The starting design is a 72-residue minibinder that rests mainly on its second helix against the target, a peptidase M15C domain-containing protein. Every structure described here is a computed model, and every binding outcome is a prediction from those models, not a measurement.

Target sequence: MINSRNISDLHIKVQPLCEKFLDECKKSGIDILITSTYRDIEIQNALYAQGRTTPGHIVTNARGGQSFHQYHVAFDTVPVICGKPVWDDMQVWLSIGHIGKSCGLEWAGDWKSFPEKPHFQFTGGLSLRDFQAGKTLPE

Starting binder sequence: QRNPSGLTPAEQERNRRLLRLYDAAFKRRERRYNKYAARAMRGDEEAMQIARLINFILAQIAILEIQVRAAQ

Along the binder's second helix, L53, F56 and I57 meet a patch that includes target W87, M90, W93 and P118. Binder N55 and A59 lie against target V59, and farther along, I63 and I66 cover I43 and L47 on a target helix. From the binder's first helix, F26, E30 and Y33 gather around H57 in a target loop. Each trial alters the template, meaning the best design so far, which at first is this one.

Problem: Binder L53 nestles against target M90, W93 and P118, while binder Q67 leans on target I43. What happens with L53→A and Q67→E together?

Solution: Predicted affinity falls sharply, and the template stays. The variant cannot be placed reliably on the target, so there are no new contacts to read. Alanine may leave the hydrophobic patch unfilled, but this trial cannot separate the two substitutions.

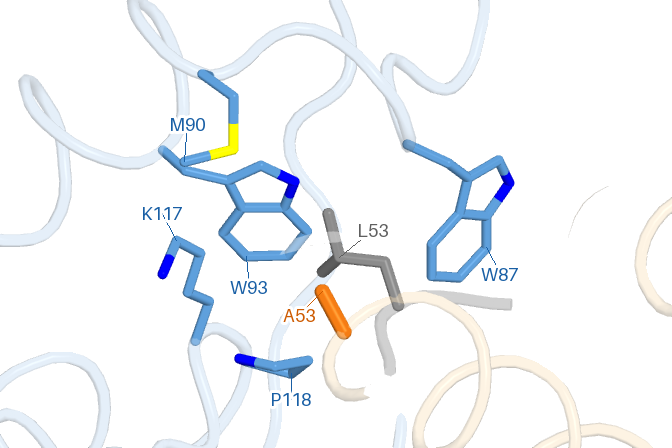
Binder L53→A is shown with target W87, M90, W93, K117 and P118, with the old side chain gray, the new one orange and target residues blue. In every panel, a dashed line is a polar contact in that particular model; the discussion ignores those that don't recur across predictions.

Problem: Binder F26 rests against target H57. What does adding a hydroxyl through F26→Y do?

Solution: Predicted affinity is about the same, so F26 stays. The tyrosine hydrogen-bonds to target Q50 and the backbone of H57. Meanwhile binder E30 loses its hydrogen bond to that histidine and binder N55 its packing against target V59, so gains and losses may cancel.

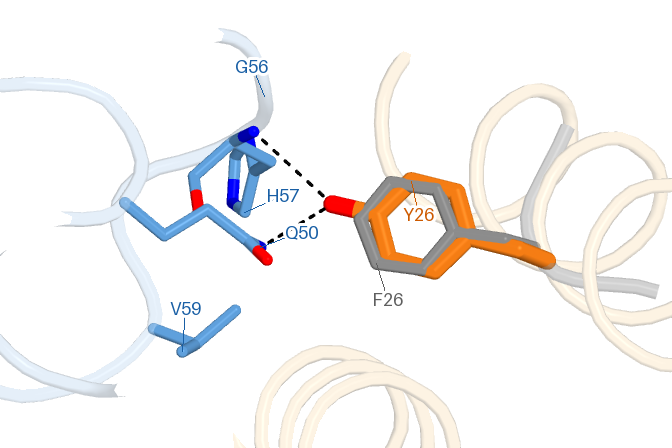
Binder F26→Y is shown with target Q50, G56, H57 and V59.

Problem: Binder Q60 only grazes the target strand residues T35 and D76. How does Q60→T fare?

Solution: The substitution is predicted to diminish binding and is dropped. Threonine makes no lasting contact, the binder shifts, and both the E30 hydrogen bond to target H57 and the F56 contact with target W87 disappear. A longer side chain here may help seat the helix.

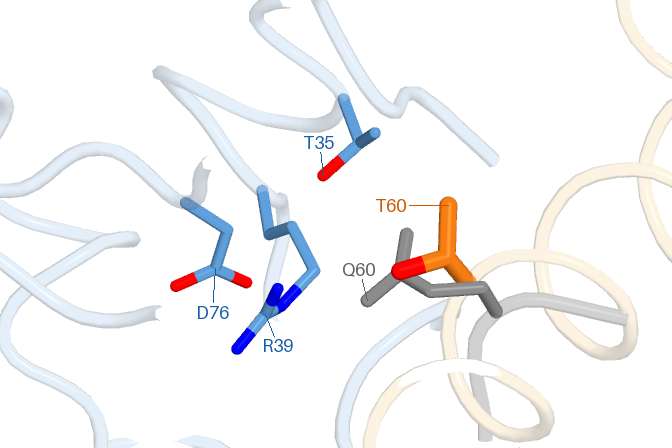
Binder Q60→T is shown with target T35, R39 and D76.

Problem: Binder N55 lies against target V59 and hydrogen-bonds to its backbone. What follows from N55→Y?

Solution: Predicted affinity is much lower, and N55 remains. The ring spreads over target H57, I58, V59, T60 and F114 and bonds to the T60 backbone. However, the original backbone bond is gone, as is binder E30's bond to target H57. The small amide probably fits this loop in a way that broader contact cannot replace.

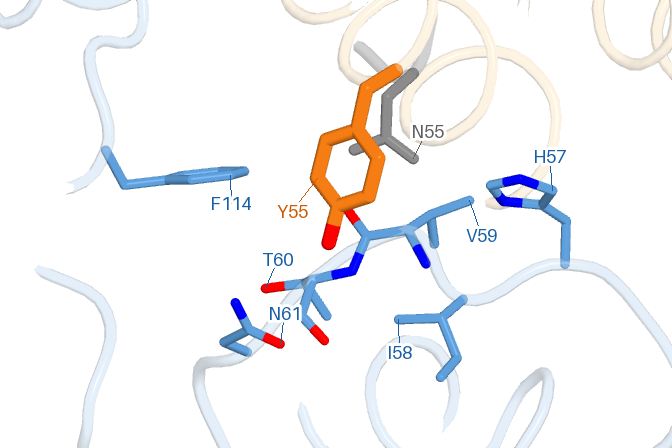
Binder N55→Y is shown with target H57 through N61 and F114.

Problem: Binder Q49 brushes target M90 and K117, and binder N55 holds the backbone of target V59. What comes of pairing Q49→A with N55→S?

Solution: The pair is expected to reduce affinity greatly and is discarded. No dependable placement emerges. Serine may be too short to reproduce the asparagine's backbone bond, although the loss of Q49 could also matter.

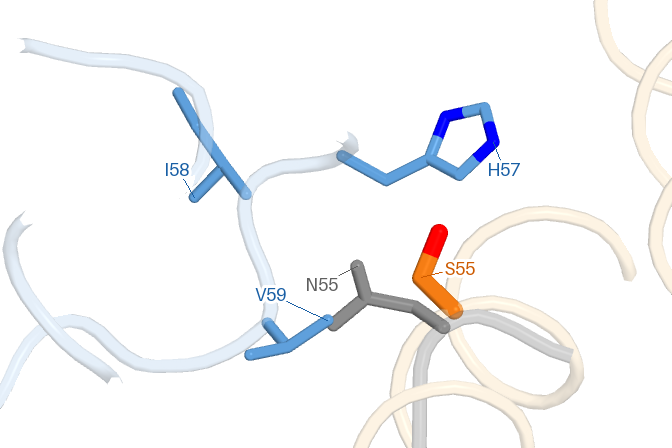
Binder N55→S is shown with target H57, I58 and V59.

Problem: Binder A59 touches target V59 with its lone methyl group. What is the effect of A59→M?

Solution: Predicted affinity rises, and this variant becomes the template. Methionine keeps the contact with target V59 and also reaches target L47. Its flexible, nonpolar chain probably fills space between the target's loop and helix.

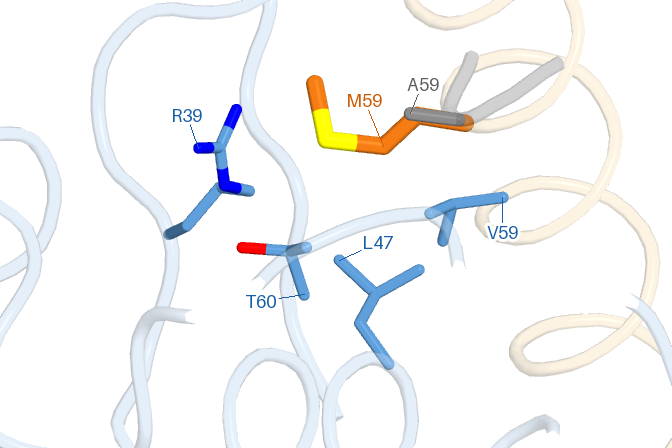
Binder A59→M is shown with target R39, L47, V59 and T60.

Problem: Binder Q60 now skims target T35, S36 and D76, and binder Q67 rests on target I43. How do Q60→S and Q67→S perform together?

Solution: Predicted affinity is lower, so neither is kept. Binder S60 has no stable partner, and S67 scarcely reaches target I43. Binder F56 loses target W87, though binder F26, E30 and R52 add contacts with target V59, H57 and F114, respectively. The serines may simply be too short, but the blame cannot be divided between them.

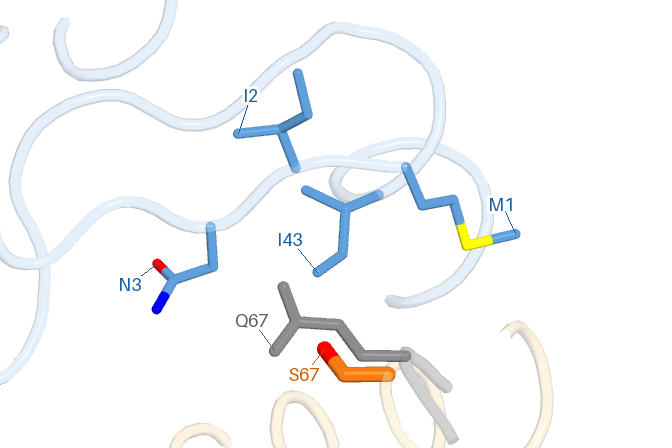
Binder Q67→S is shown with target M1, I2, N3 and I43.

Problem: Binder L53 sits among target M90, W93 and P118, and binder M59 spans target L47 and V59. What do L53→N and M59→E bring?

Solution: They are predicted to diminish binding severely, leaving the template as it is. Binder N53 trades the leucine's packing for a hydrogen bond to the backbone of target W87. Binder E59 still touches target L47 and V59 but brings negative charge near target D76. Lost hydrophobic contact, repulsion or both could be responsible.

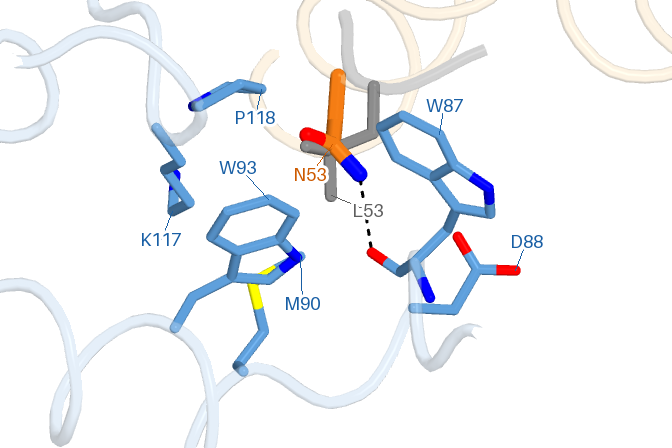
Binder L53→N is shown with target W87, D88, M90, W93, K117 and P118.

Problem: Binder A62 makes only glancing contact with target L47 and Q50. What does A62→V do?

Solution: Predicted affinity falls steeply, and alanine stays. The model yields no trustworthy arrangement, so contacts cannot explain the result. Valine's branched side chain may crowd a tight spot, and it also suits helices less well than alanine.

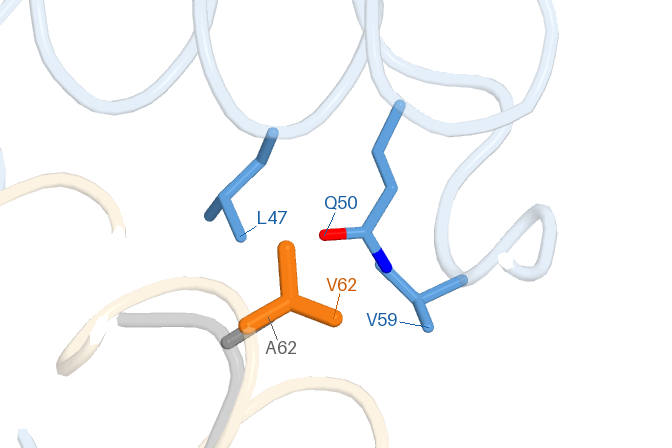
Binder A62→V, laid onto the template's pose, is shown with target L47, Q50 and V59.

Problem: Binder M59 lies on target L47 and V59, while binder Q60 lightly touches target T35, S36 and D76. What results from M59→Y with Q60→R?

Solution: This combination is expected to reduce affinity by a wide margin and is set aside. Tyrosine hydrogen-bonds to target R39 and contacts R39, L47, V59 and T60, while arginine leans on target T35. Binder I66 loses target M1. Two bulky side chains may be more than this region comfortably holds, though neither is tested alone.

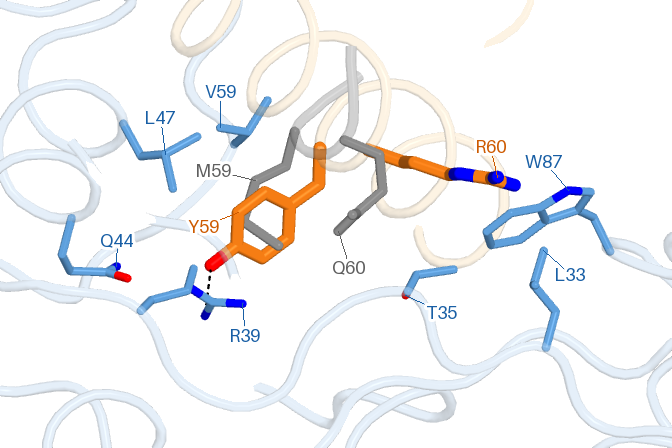
Binder M59→Y and Q60→R are shown with target residues including T35, R39, L47 and V59.

Problem: Binder L53 contacts target M90, W93 and P118. How does its isomer compare in L53→I?

Solution: Predicted affinity hardly moves, and the template keeps leucine. Isoleucine touches target W87, M90 and W93, and binder N55 gains a hydrogen bond to target H57. The patch seems to accept a different hydrophobic shape.

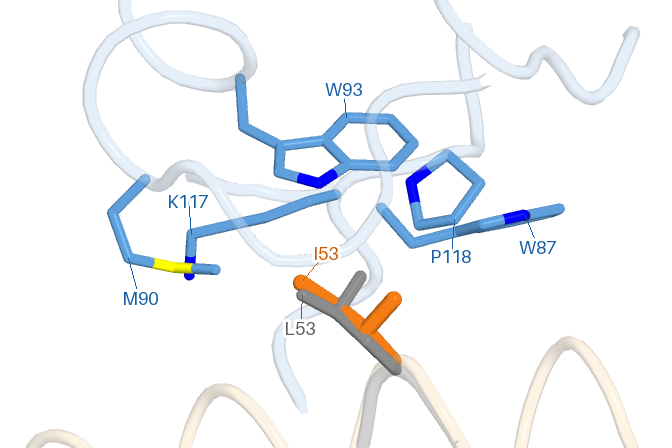
Binder L53→I is shown with target W87, M90, W93, K117 and P118.

Problem: Starting from the same leucine contacts, what happens with the smaller side chain of L53→V?

Solution: Binding is predicted to stay about level, so leucine again remains. Valine meets target W87, W93 and K117, while binder F56 exchanges its contact with target W87 for one with E116. A branched, nonpolar side chain appears sufficient here, even one carbon smaller.

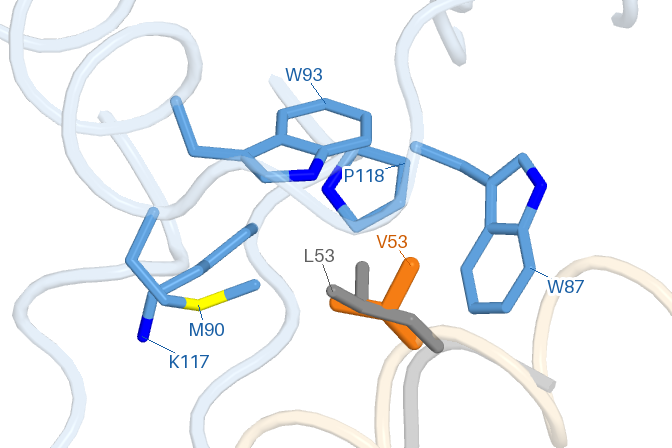
Binder L53→V is shown with target W87, M90, W93, K117 and P118.

Problem: Binder F56 presses against target D76, W87 and P118, and binder Q60 sits just within reach of target T35, S36 and D76. What do F56→H and Q60→E do together?

Solution: They are predicted to boost binding, and both enter the template. Histidine keeps the phenylalanine's partners and adds a hydrogen bond to target E116. Glutamate hydrogen-bonds to target T35, though it lies near the like-charged D76. Binder E30, M48 and R52 also gain packing against target H57, P115 and F114, respectively. The new interactions plausibly outweigh the repulsion, but the credit belongs to the pair.

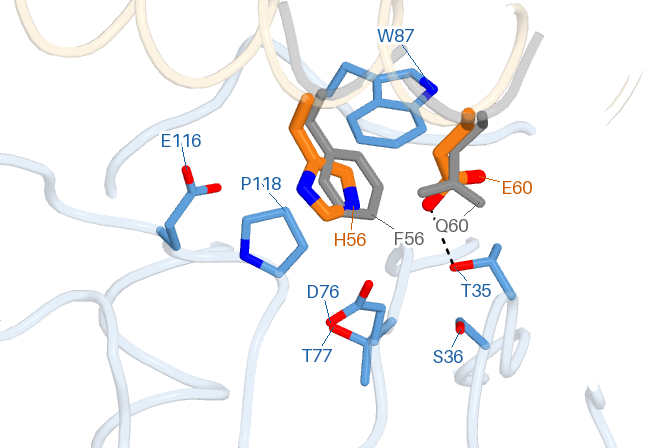
Binder F56→H and Q60→E are shown with target residues including T35, D76, W87, E116 and P118.

Problem: Binder E30 both touches and hydrogen-bonds to target H57. What changes with E30→H?

Solution: Predicted affinity is essentially unchanged, and E30 is retained. Histidine makes the same kinds of contact with target H57. Binder H56 gains a hydrogen bond to target D76, perhaps offset by the loss of binder M48's contact with target P115 and binder R52's salt bridge to target E116.

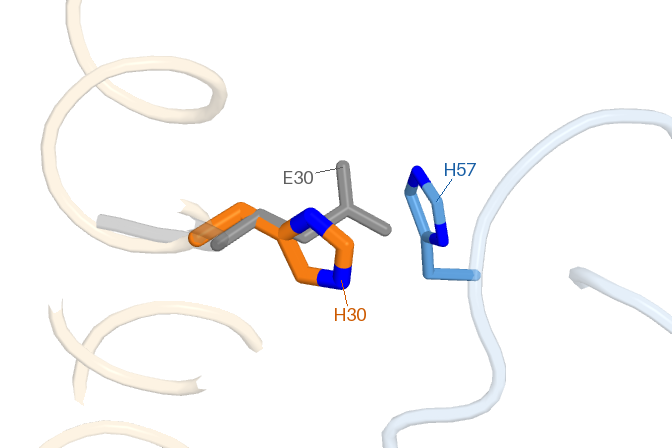
Binder E30→H is shown with target H57.

Problem: Binder Q67 still leans on target I43. What does Q67→E do by itself?

Solution: Predicted affinity is higher, and E67 joins the template. The glutamate forms a salt bridge with target R5, which likely accounts for the gain even though binder H56 loses contact with target W87. This points to L53→A as the harmful half of the first trial, although the template has changed since then.

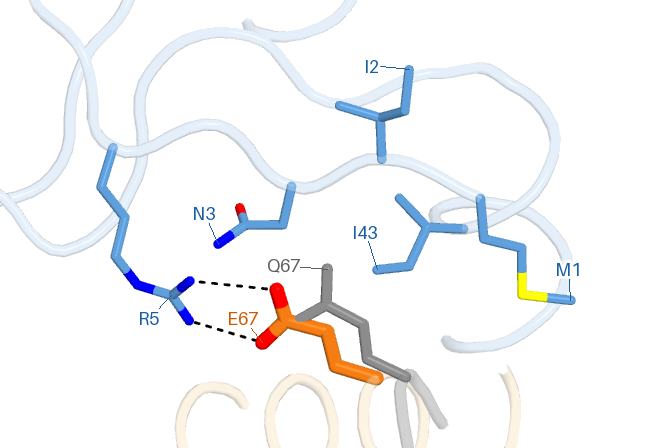
Binder Q67→E is shown with target M1, I2, N3, R5 and I43.

Problem: Binder E67 pairs with target R5. How does the design respond to E67→W?

Solution: Tryptophan is expected to reduce affinity, so glutamate stays. The ring settles against target M1, and the salt bridge is lost. Charge pairing seems to be worth more here than a large nonpolar surface.

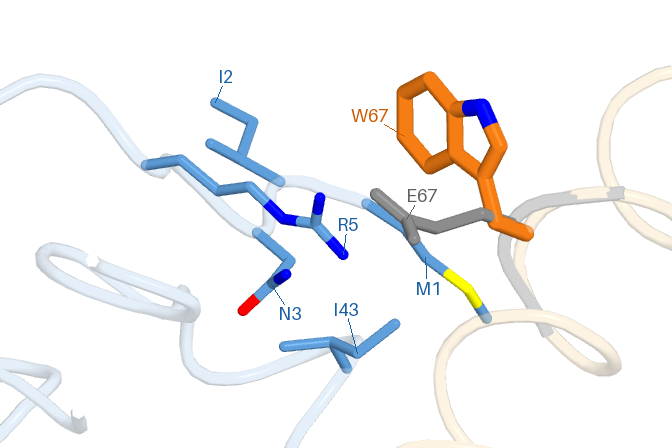
Binder E67→W is shown with target M1, I2, N3, R5 and I43.

Problem: Binder L64 has only faint contact with target R5. What comes of L64→M?

Solution: No real change in affinity is predicted, and L64 stays. Methionine touches target R5 just as lightly, which suggests that neither side chain adds much to the interface.

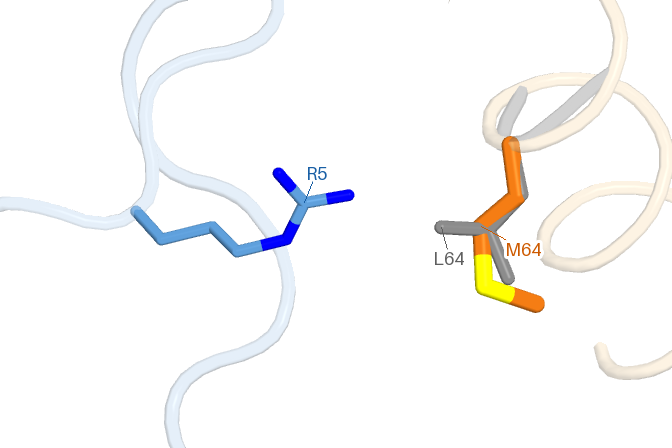
Binder L64→M is shown with target R5.

Problem: Binder E30 lies against target H57 and shares a hydrogen bond with it. What is the effect of E30→S?

Solution: Predicted affinity holds roughly steady, and the template is unchanged. Serine hardly reaches target H57, so the hydrogen bond appears dispensable, perhaps because binder F26, Y33 and L58 also surround that histidine. Its loss alone is therefore unlikely to explain the earlier setbacks.

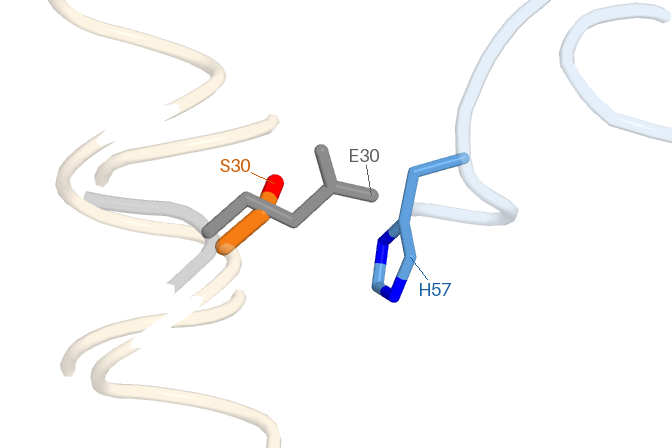
Binder E30→S is shown with target H57.

The best design overall carries F56→H, A59→M, Q60→E and Q67→E. Its predicted affinity is much higher than that of the starting design, and its interface is modelled with confidence.

Final binder sequence: QRNPSGLTPAEQERNRRLLRLYDAAFKRRERRYNKYAARAMRGDEEAMQIARLINHILMEIAILEIEVRAAQ

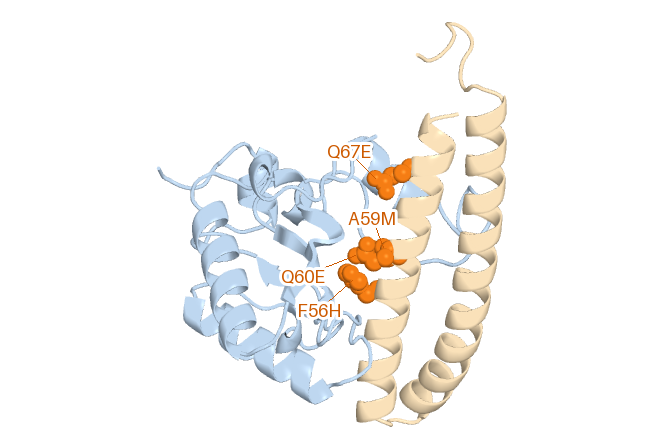
The whole final complex is shown with the target pale blue, the binder pale orange and the side chains that differ from the start as orange spheres.

For this target, the predictions favor a binder helix that combines nonpolar packing with well-placed polar groups. Binder position 53 suits leucine, isoleucine or valine against the patch around target W93, and position 59 suits a flexible methionine between target L47 and V59. Binder I57, I63 and I66 supply further packing in the models, though they are never varied. Among polar residues, the predictions favor N55 on the backbone of target V59, H56 and E60 as a pair bonding to target E116 and T35, and E67 opposite target R5. Binder positions 26, 30 and 64 tolerate the substitutions tried.

The predictions disfavor tyrosine at binder position 55, threonine at 60, valine at 62 and tryptophan at 67. Less certainly, since the evidence comes from paired substitutions, they also argue against alanine or asparagine at 53, glutamate or tyrosine at 59, arginine at 60, and serine at 55, 60 or 67. A side chain whose size and chemistry match its spot counts for more in these models than one that simply touches more of the target.